Designing a minibinder against a Campylobacterales dehydrogenase

The target is a protein annotated as a dehydrogenase from Campylobacterales, possibly just one domain of it. The binding site is mostly helical, with nonpolar side chains lying among polar and acidic ones.

Target sequence: MIKDILVEQQARINFYALLSRLIMSETDTELLQTIDSDENMLSFFPNYKVWELRETLTHDKLINEHLNVDYTALFLLHLIPYESFYSREDQMMETGGENPVQVIYNQYDFRVELDKARVLSSDHLAVELEFMYKLCEAQMKAFQEDDLDGAAQIAKIEHSFLKEHIIPWAPMFLFNVKSECNTPFYFDVADVTLEFILTDFQALDDFISDGAIYKL

Starting binder, 72 residues: MDIKDMDFENMSIEELEELLEKLIEELLSEEGFSFDSSDSAWASIVSSSSSFAYFLVMYLLMMIRRKKRRRR

Structure prediction before any mutation:
Amino acid sequence: MIKDILVEQQARINFYALLSRLIMSETDTELLQTIDSDENMLSFFPNYKVWELRETLTHDKLINEHLNVDYTALFLLHLIPYESFYSREDQMMETGGENPVQVIYNQYDFRVELDKARVLSSDHLAVELEFMYKLCEAQMKAFQEDDLDGAAQIAKIEHSFLKEHIIPWAPMFLFNVKSECNTPFYFDVADVTLEFILTDFQALDDFISDGAIYKL
Amino acid sequence: MDIKDMDFENMSIEELEELLEKLIEELLSEEGFSFDSSDSAWASIVSSSSSFAYFLVMYLLMMIRRKKRRRR
Repeated sequence: MIKDILVEQQARINFYALLSRLIMSETDTELLQTIDSDENMLSFFPNYKVWELRETLTHDKLINEHLNVDYTALFLLHLIPYESFYSREDQMMETGGENPVQVIYNQYDFRVELDKARVLSSDHLAVELEFMYKLCEAQMKAFQEDDLDGAAQIAKIEHSFLKEHIIPWAPMFLFNVKSECNTPFYFDVADVTLEFILTDFQALDDFISDGAIYKL
Repeated sequence: MDIKDMDFENMSIEELEELLEKLIEELLSEEGFSFDSSDSAWASIVSSSSSFAYFLVMYLLMMIRRKKRRRR
């Protein structure tokens, strides 16, 4: 029972880490080799898996001529992967330290490093997913220490953050990625991200509705 | 376990739950390890060879949850 929770929690941790990486920056050779070499990971990318160019191009050409072009068009030029764009009435990005998620990050000692040119503000979807990763890690520690009340409190924080800061806008953004992408790879990235955040939110919502108590 | 030949989409919820439980038992029987986190979440995950079995765990969980929603 508790051991099943640990395995499922590690799976959540790994998935938030993967999704954050996929959205944070362009695909590189190491990431693509990891996905191509593992049937378990490749199963999340079914349209990429059967894509003719995946089999006929070198990784270098696939990345430089197709994947990075698509990433740039989607995440850097045409779509706005920032929560504040969808929540503000003036539809402007929040680029300062005054956005609501930065306040939350400070409260939980989550440091956001924006030194990469790809991320302009801490309310970027990839950064919000990395915050979920850190919450899941802390929750794993609570489970491992048999602190079930602490784990339940972290689940409430995870639920609240998804409900208030990811779910209200990210599904619309991800649907737009699916609509505008030029590669089956970024179609699958958007599709799997959407399904995961919705199902993880539903699992947390069910837990909260059932009384927010972990049992041995 | 030969997961390459499995057609998860056509498995029942009960079959998927049984497969998930078996996979969990296999993961619990192996020596787990935690790893000092780096500044990157993904870098921490890829450095562990056992991390990829957890992606199958998540795939099965998501499939089970999808099928349960469709039963309604």

The binder has three helices, and the third makes most of the initial contacts. All structures and binding changes described here are computational predictions, not experimental observations. Replacements always refer to the binder, and each trial is built on and compared with the current lead, the best design so far.

1. Leu28Met/Leu56Lys/Met62Arg leaves predicted binding about unchanged. In helix 3, Arg62 trades methionine's packing on target Glu195 and Phe196 for salt bridges to target Glu8 and Asp200, but lies near the target's like-charged Arg12. Lys56 loses touch with target Asn40, Met28 in helix 1 with target Val7, and the binder shifts position. Gains and losses may cancel. The starting design remains the current lead.

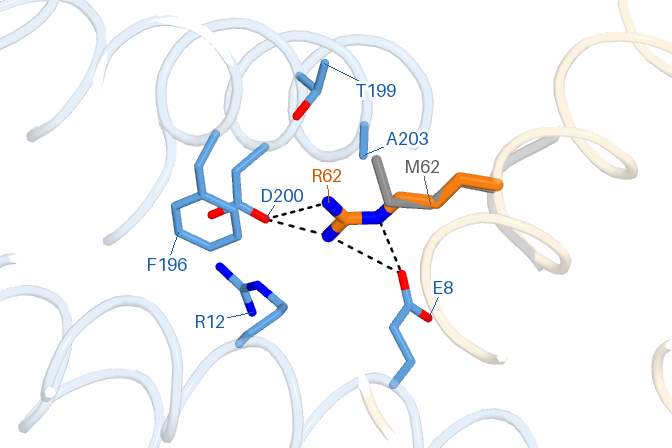
Met62Arg near target Glu8, Arg12 and Asp200, with the old binder laid onto the new pose; in close-ups the old side chain is gray, the new one orange and target residues blue. Dashes in these pictures mark polar contacts in a single prediction; some don't hold up in repeat predictions, and the text doesn't count them.

2. Trp42Phe/Tyr59Arg is a better predicted binder. In helix 2, the smaller Phe42 keeps target Leu18, Arg21 and Leu31, gives up Thr34 and Met41, and adds Ala17. In helix 3, Arg59 retains tyrosine's packing on target Ser43 and Phe44 while hydrogen bonding to Asn40 and Ser43. Binder Phe35 also settles against target Leu6 and Val7. Either replacement could be responsible, and both are carried forward.

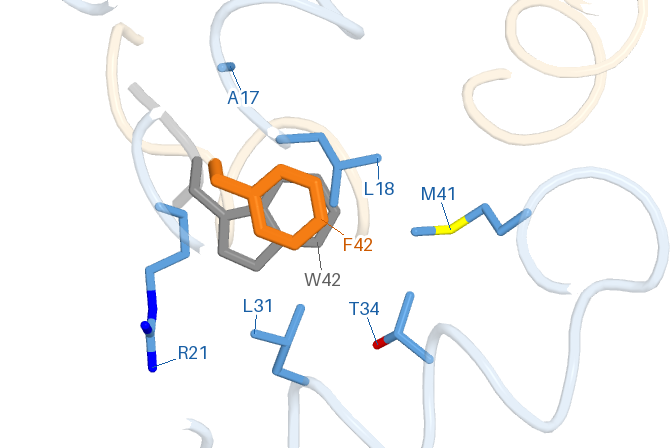
Trp42Phe beside target Ala17, Leu18, Arg21 and Leu31.

3. The calculation favors Ser38Gly/Leu56Gly/Arg65Leu. Gly38, in the loop before helix 2, now grazes target Tyr133, Lys134 and Glu137, while Gly56 only brushes target Asn40, where leucine packed. Leu65 in helix 3 rests on target Thr199, as arginine did. Binder Leu27 and Asp36 gain contacts with target Val7 and Gln10, respectively. Smaller side chains may let the binder seat more comfortably, though the contacts offer no clear cause. This becomes the current lead.

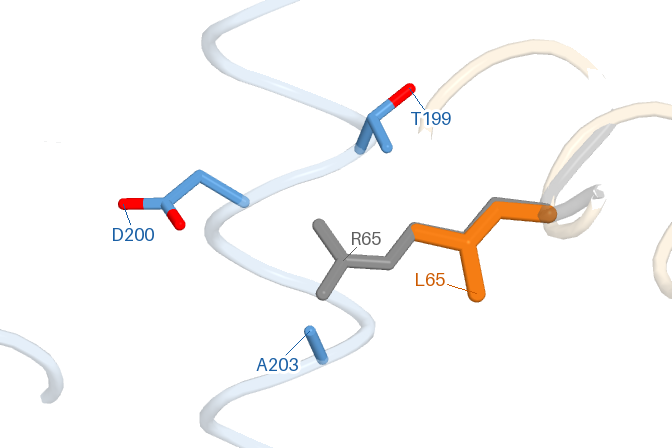
Arg65Leu with target Thr199, Asp200 and Ala203.

4. Ile24Ala/Ala41Lys/Phe52Tyr is a far poorer predicted binder. The variant cannot be placed reliably, so only the old contacts can guide us. Ile24 in helix 1 covers target Asp4 and Val7, loop residue Ala41 sits against target Ala17 and Tyr133, and Phe52 in helix 3 touches target Asp38. Shrinking the isoleucine or crowding lysine into alanine's space could each be costly.

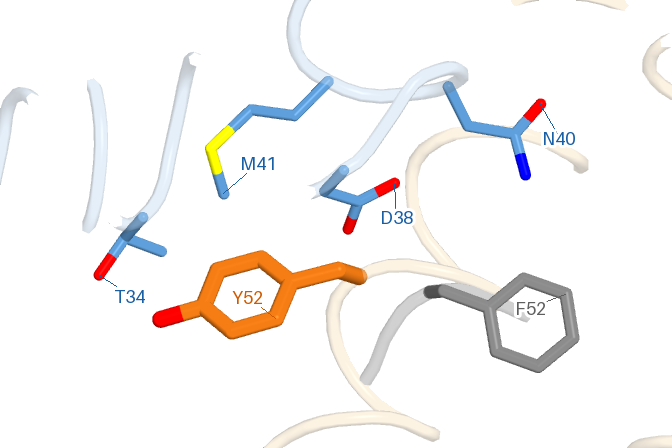
Phe52Tyr near target Thr34, Asp38, Asn40 and Met41, with the variant laid onto the earlier pose.

5. Ser47Arg/Phe52Lys is predicted to diminish binding sharply. Position 47 in helix 2 has no lasting target contact before or after, and Lys52 lies against target Asp38 as phenylalanine did. Binder Arg69 loses its hydrogen bond to target Thr199, but these modest changes do not explain so large a drop.

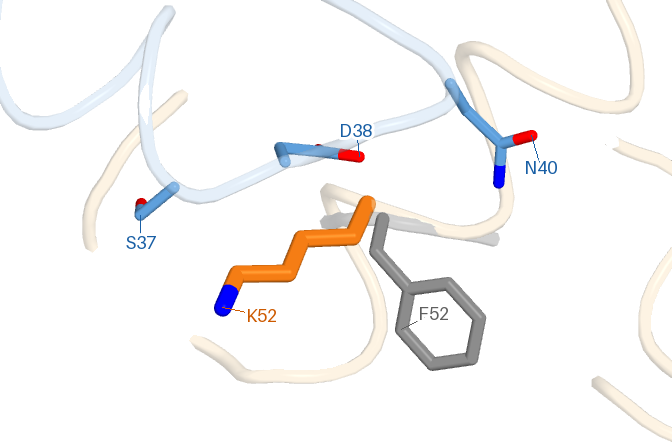
Phe52Lys beside target Ser37, Asp38 and Asn40.

6. Ile45Ala/Phe52Leu/Phe55Tyr is neither favored nor disfavored by the calculation. Ala45 in helix 2 keeps target Ala17 but no longer reaches Leu18. Leu52 adds target Met41, and Tyr55 in helix 3 adds target Phe44 while keeping Phe15, Leu18, Asn40 and Met41. The added packing may offset the loss. The current lead stays.

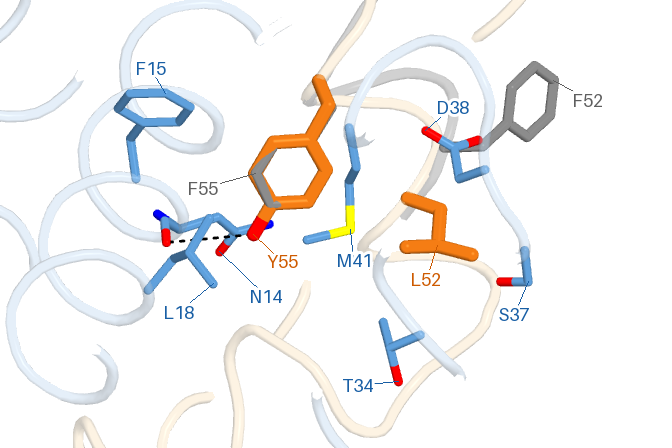
Phe55Tyr and Phe52Leu among target Phe15, Leu18, Asp38 and Met41.

7. Asp36His/Asp39Glu/Arg59Met is strongly disfavored by the calculation. In the loop, His36 scarcely reaches target Gln10, where aspartate packed, and Glu39 loses a faint contact with target Lys134. Met59 keeps only target Phe44, dropping arginine's packing and hydrogen bonds with Asn40 and Ser43. Binder Arg69 again loses its bond to target Thr199. Both the loop and helix 3 appear to loosen, so no one replacement can be blamed.

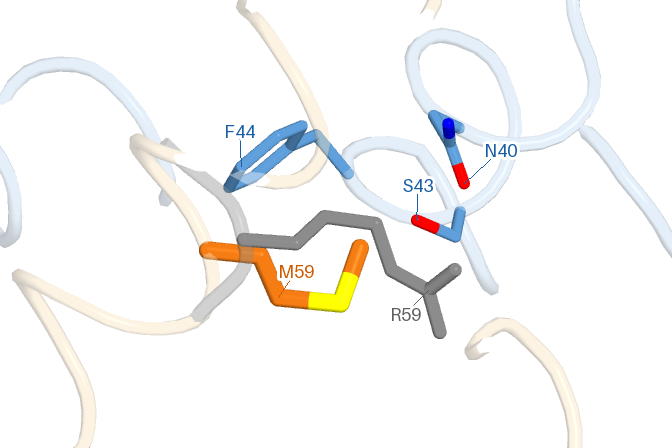
Arg59Met with target Asn40, Ser43 and Phe44.

8. Arg59Tyr/Arg66Asn makes a much poorer predicted binder. The restored Tyr59 packs on target Ser43 and Phe44 without arginine's hydrogen bonds. Further along helix 3, neutral Asn66 offers target Glu195 a hydrogen bond in place of a salt bridge. Losing that charge pair plausibly contributes, although the two effects cannot be separated.

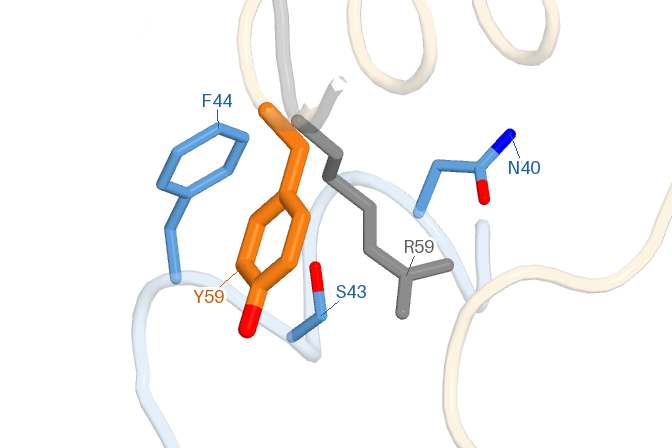
Arg59Tyr with target Asn40, Ser43 and Phe44.

9. Val57His/Arg66Lys is predicted to diminish binding greatly. No dependable model of the complex emerges. In the current lead, Val57 in helix 3 fits against target Val7 and Ala11, a nonpolar spot that may not accept a larger, polar ring. Lys66 preserves the positive charge that pairs with target Glu195, but has less reach than arginine.

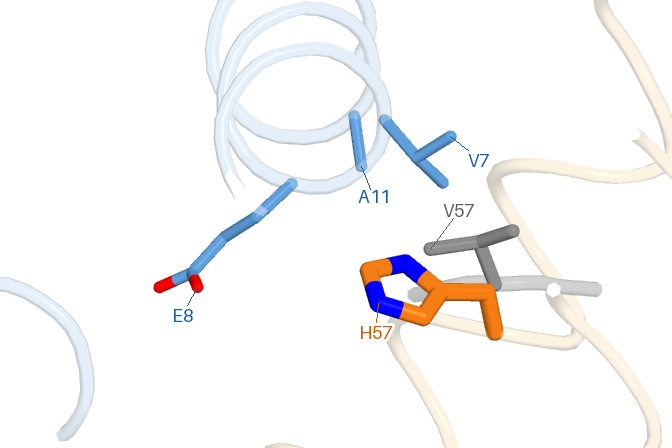
Val57His beside target Val7, Glu8 and Ala11.

10. The calculation disfavors Leu20Lys/Gly56Leu/Met62Ile. Lys20 in helix 1 turns a marginal contact with target Glu8 into a salt bridge, and Leu56 again packs on target Asn40, which binder Arg59 now loses. Ile62 gains target Thr199 but gives up Phe15 and Phe196, rings that the longer, flexible methionine may reach more easily. A new salt bridge does not guarantee a net gain.

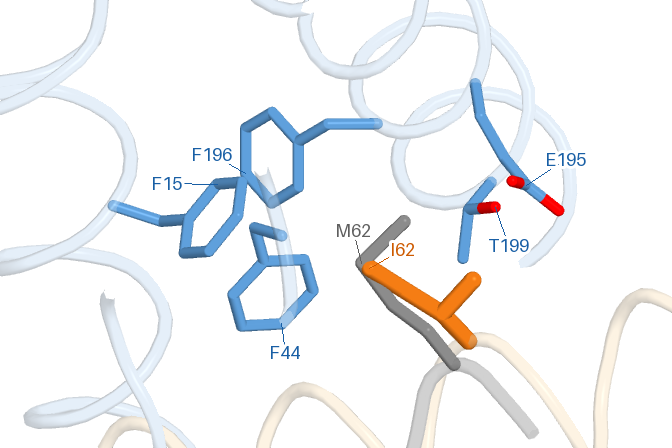
Met62Ile among target Phe15, Phe44, Glu195, Phe196 and Thr199.

11. Phe35Thr/Phe42Trp is a poorer predicted binder. Loop residue Phe35 covers a nonpolar patch formed by target Leu6, Val7 and Met140, whereas threonine only skims target Glu137. Trp42 touches more of the target than phenylalanine did, adding Ala17, Leu18 and Thr34. Uncovering the patch is a plausible cost, though tryptophan's own effect is unresolved.

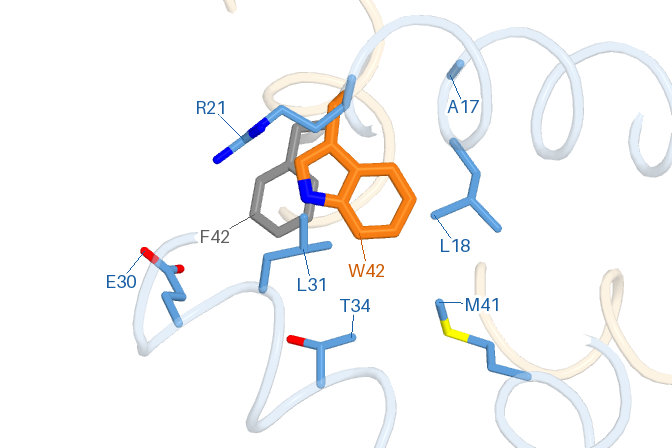
Phe42Trp with target Ala17, Leu18, Arg21, Leu31 and Thr34.

12. Tyr54Val/Phe55Ile/Arg59Gln is heavily disfavored by the calculation. Its placement on the target is uncertain. In the current lead, Tyr54 spans target Val7, Gln10 and Ala11, while Phe55 meets target Phe15, Leu18, Asn40 and Met41. Smaller, branched side chains would probably underfill this central region and suit a helix less well. Gln59 also shortens the side chain facing target Asn40, Ser43 and Phe44.

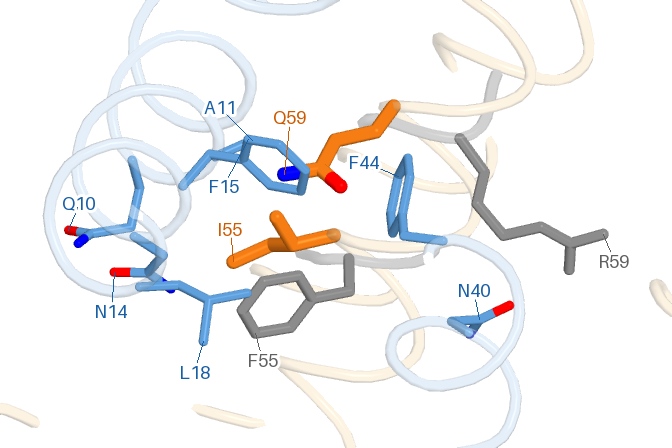
Phe55Ile and Arg59Gln near target Phe15, Leu18, Asn40 and Phe44, with the variant laid onto the earlier pose.

13. Ser34Val/Phe52Lys/Arg59Leu is predicted to boost binding. Loop position 34 makes no persistent target contact either way. Lys52 stays against target Asp38 and adds a salt bridge to Glu39 and a backbone hydrogen bond to Asn40. Leu59 packs on target Ser43 and Phe44, so arginine's hydrogen bonds are dispensable here. Binder Met58 and Leu65 also reach target Leu216. Lys52 lacked its new bonds in trial 5, suggesting that its value depends on the accompanying replacements. This is the new current lead.

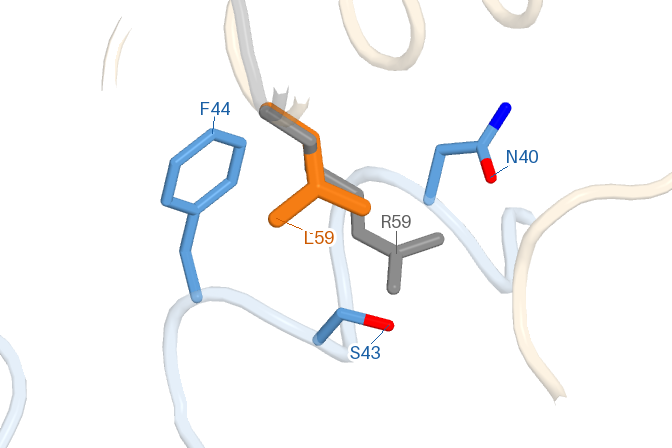
Arg59Leu with target Asn40, Ser43 and Phe44.

14. Leu28Ala/Phe35Gly/Arg69Gln is predicted to diminish binding. Ala28 keeps target Lys3 but loses Val7, and Gly35 leaves the patch of target Leu6, Val7 and Met140. In helix 3, Gln69 forms neither arginine's salt bridge to target Glu195 nor its hydrogen bond to Thr199. All three remove contacts and may share the cost.

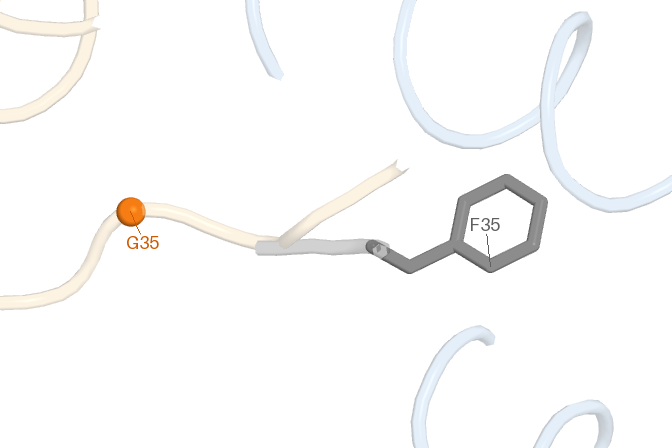
Phe35Gly, with the old binder laid onto the new pose and no target residue close enough to draw.

15. Phe35His/Met62Leu is a far poorer predicted binder. His35 abandons the nonpolar patch and only grazes target Gln10, Ile13 and Glu137, suggesting that a more polar ring is no substitute for phenylalanine. Leu62 moves from target Glu195 and Phe196 to Phe44 and Thr199. Binder Asp36 and Ser40 also lose their contacts with target Gln10 and Tyr133, respectively.

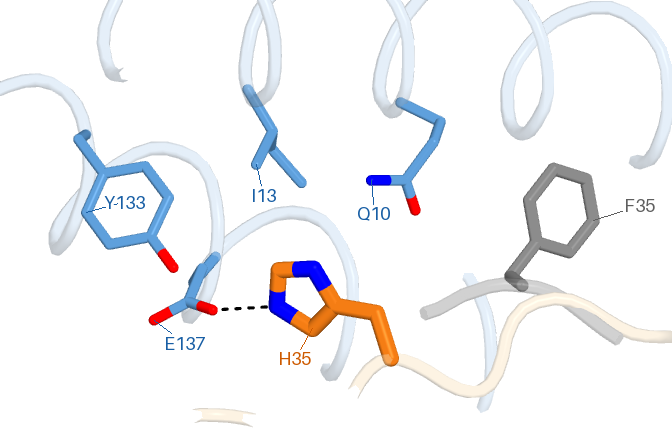
Phe35His near target Gln10, Ile13, Tyr133 and Glu137, with the old binder laid onto the new pose.

The best design overall comes from trial 13. It carries Ser34Val/Ser38Gly/Trp42Phe/Phe52Lys/Leu56Gly/Tyr59Leu/Arg65Leu and is a far better predicted binder than the start, with a confidently modelled interface.

Final binder: MDIKDMDFENMSIEELEELLEKLIEELLSEEGFVFDSGDSAFASIVSSSSSKAYFGVMLLLMMILRKKRRRR

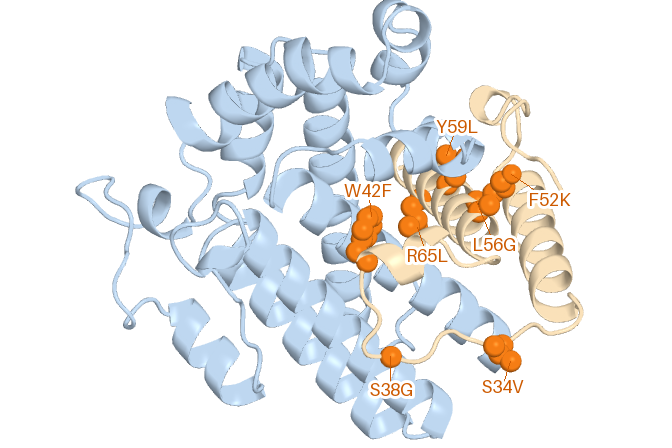
The final complex, with the target pale blue, the binder pale orange and side chains that differ from the start as orange spheres.

What does this target want? Since replacements always came in groups, each preference is an inference. The predictions favor a nonpolar core on binder helix 3: aromatic residues at 54 and 55, compact Val57 against target Val7 and Ala11, and methionines at 58 and 62 reaching target Phe196. Around it, they favor Ile24 and Leu28 over target Val7, Phe35 on the Leu6, Val7 and Met140 patch, Phe42 by target Leu18 and Leu31, and Leu59 on target Ser43 and Phe44. Positive charge suits the acidic edges, with Arg66 and Arg69 facing target Glu195 and, in the right context, Lys52 facing target Glu39. The predictions argue against small or polar residues at 35, branched ones at 62, shrinking the aromatic pair, adding bulk at 41 or 57, and replacing the arginines at 66 and 69.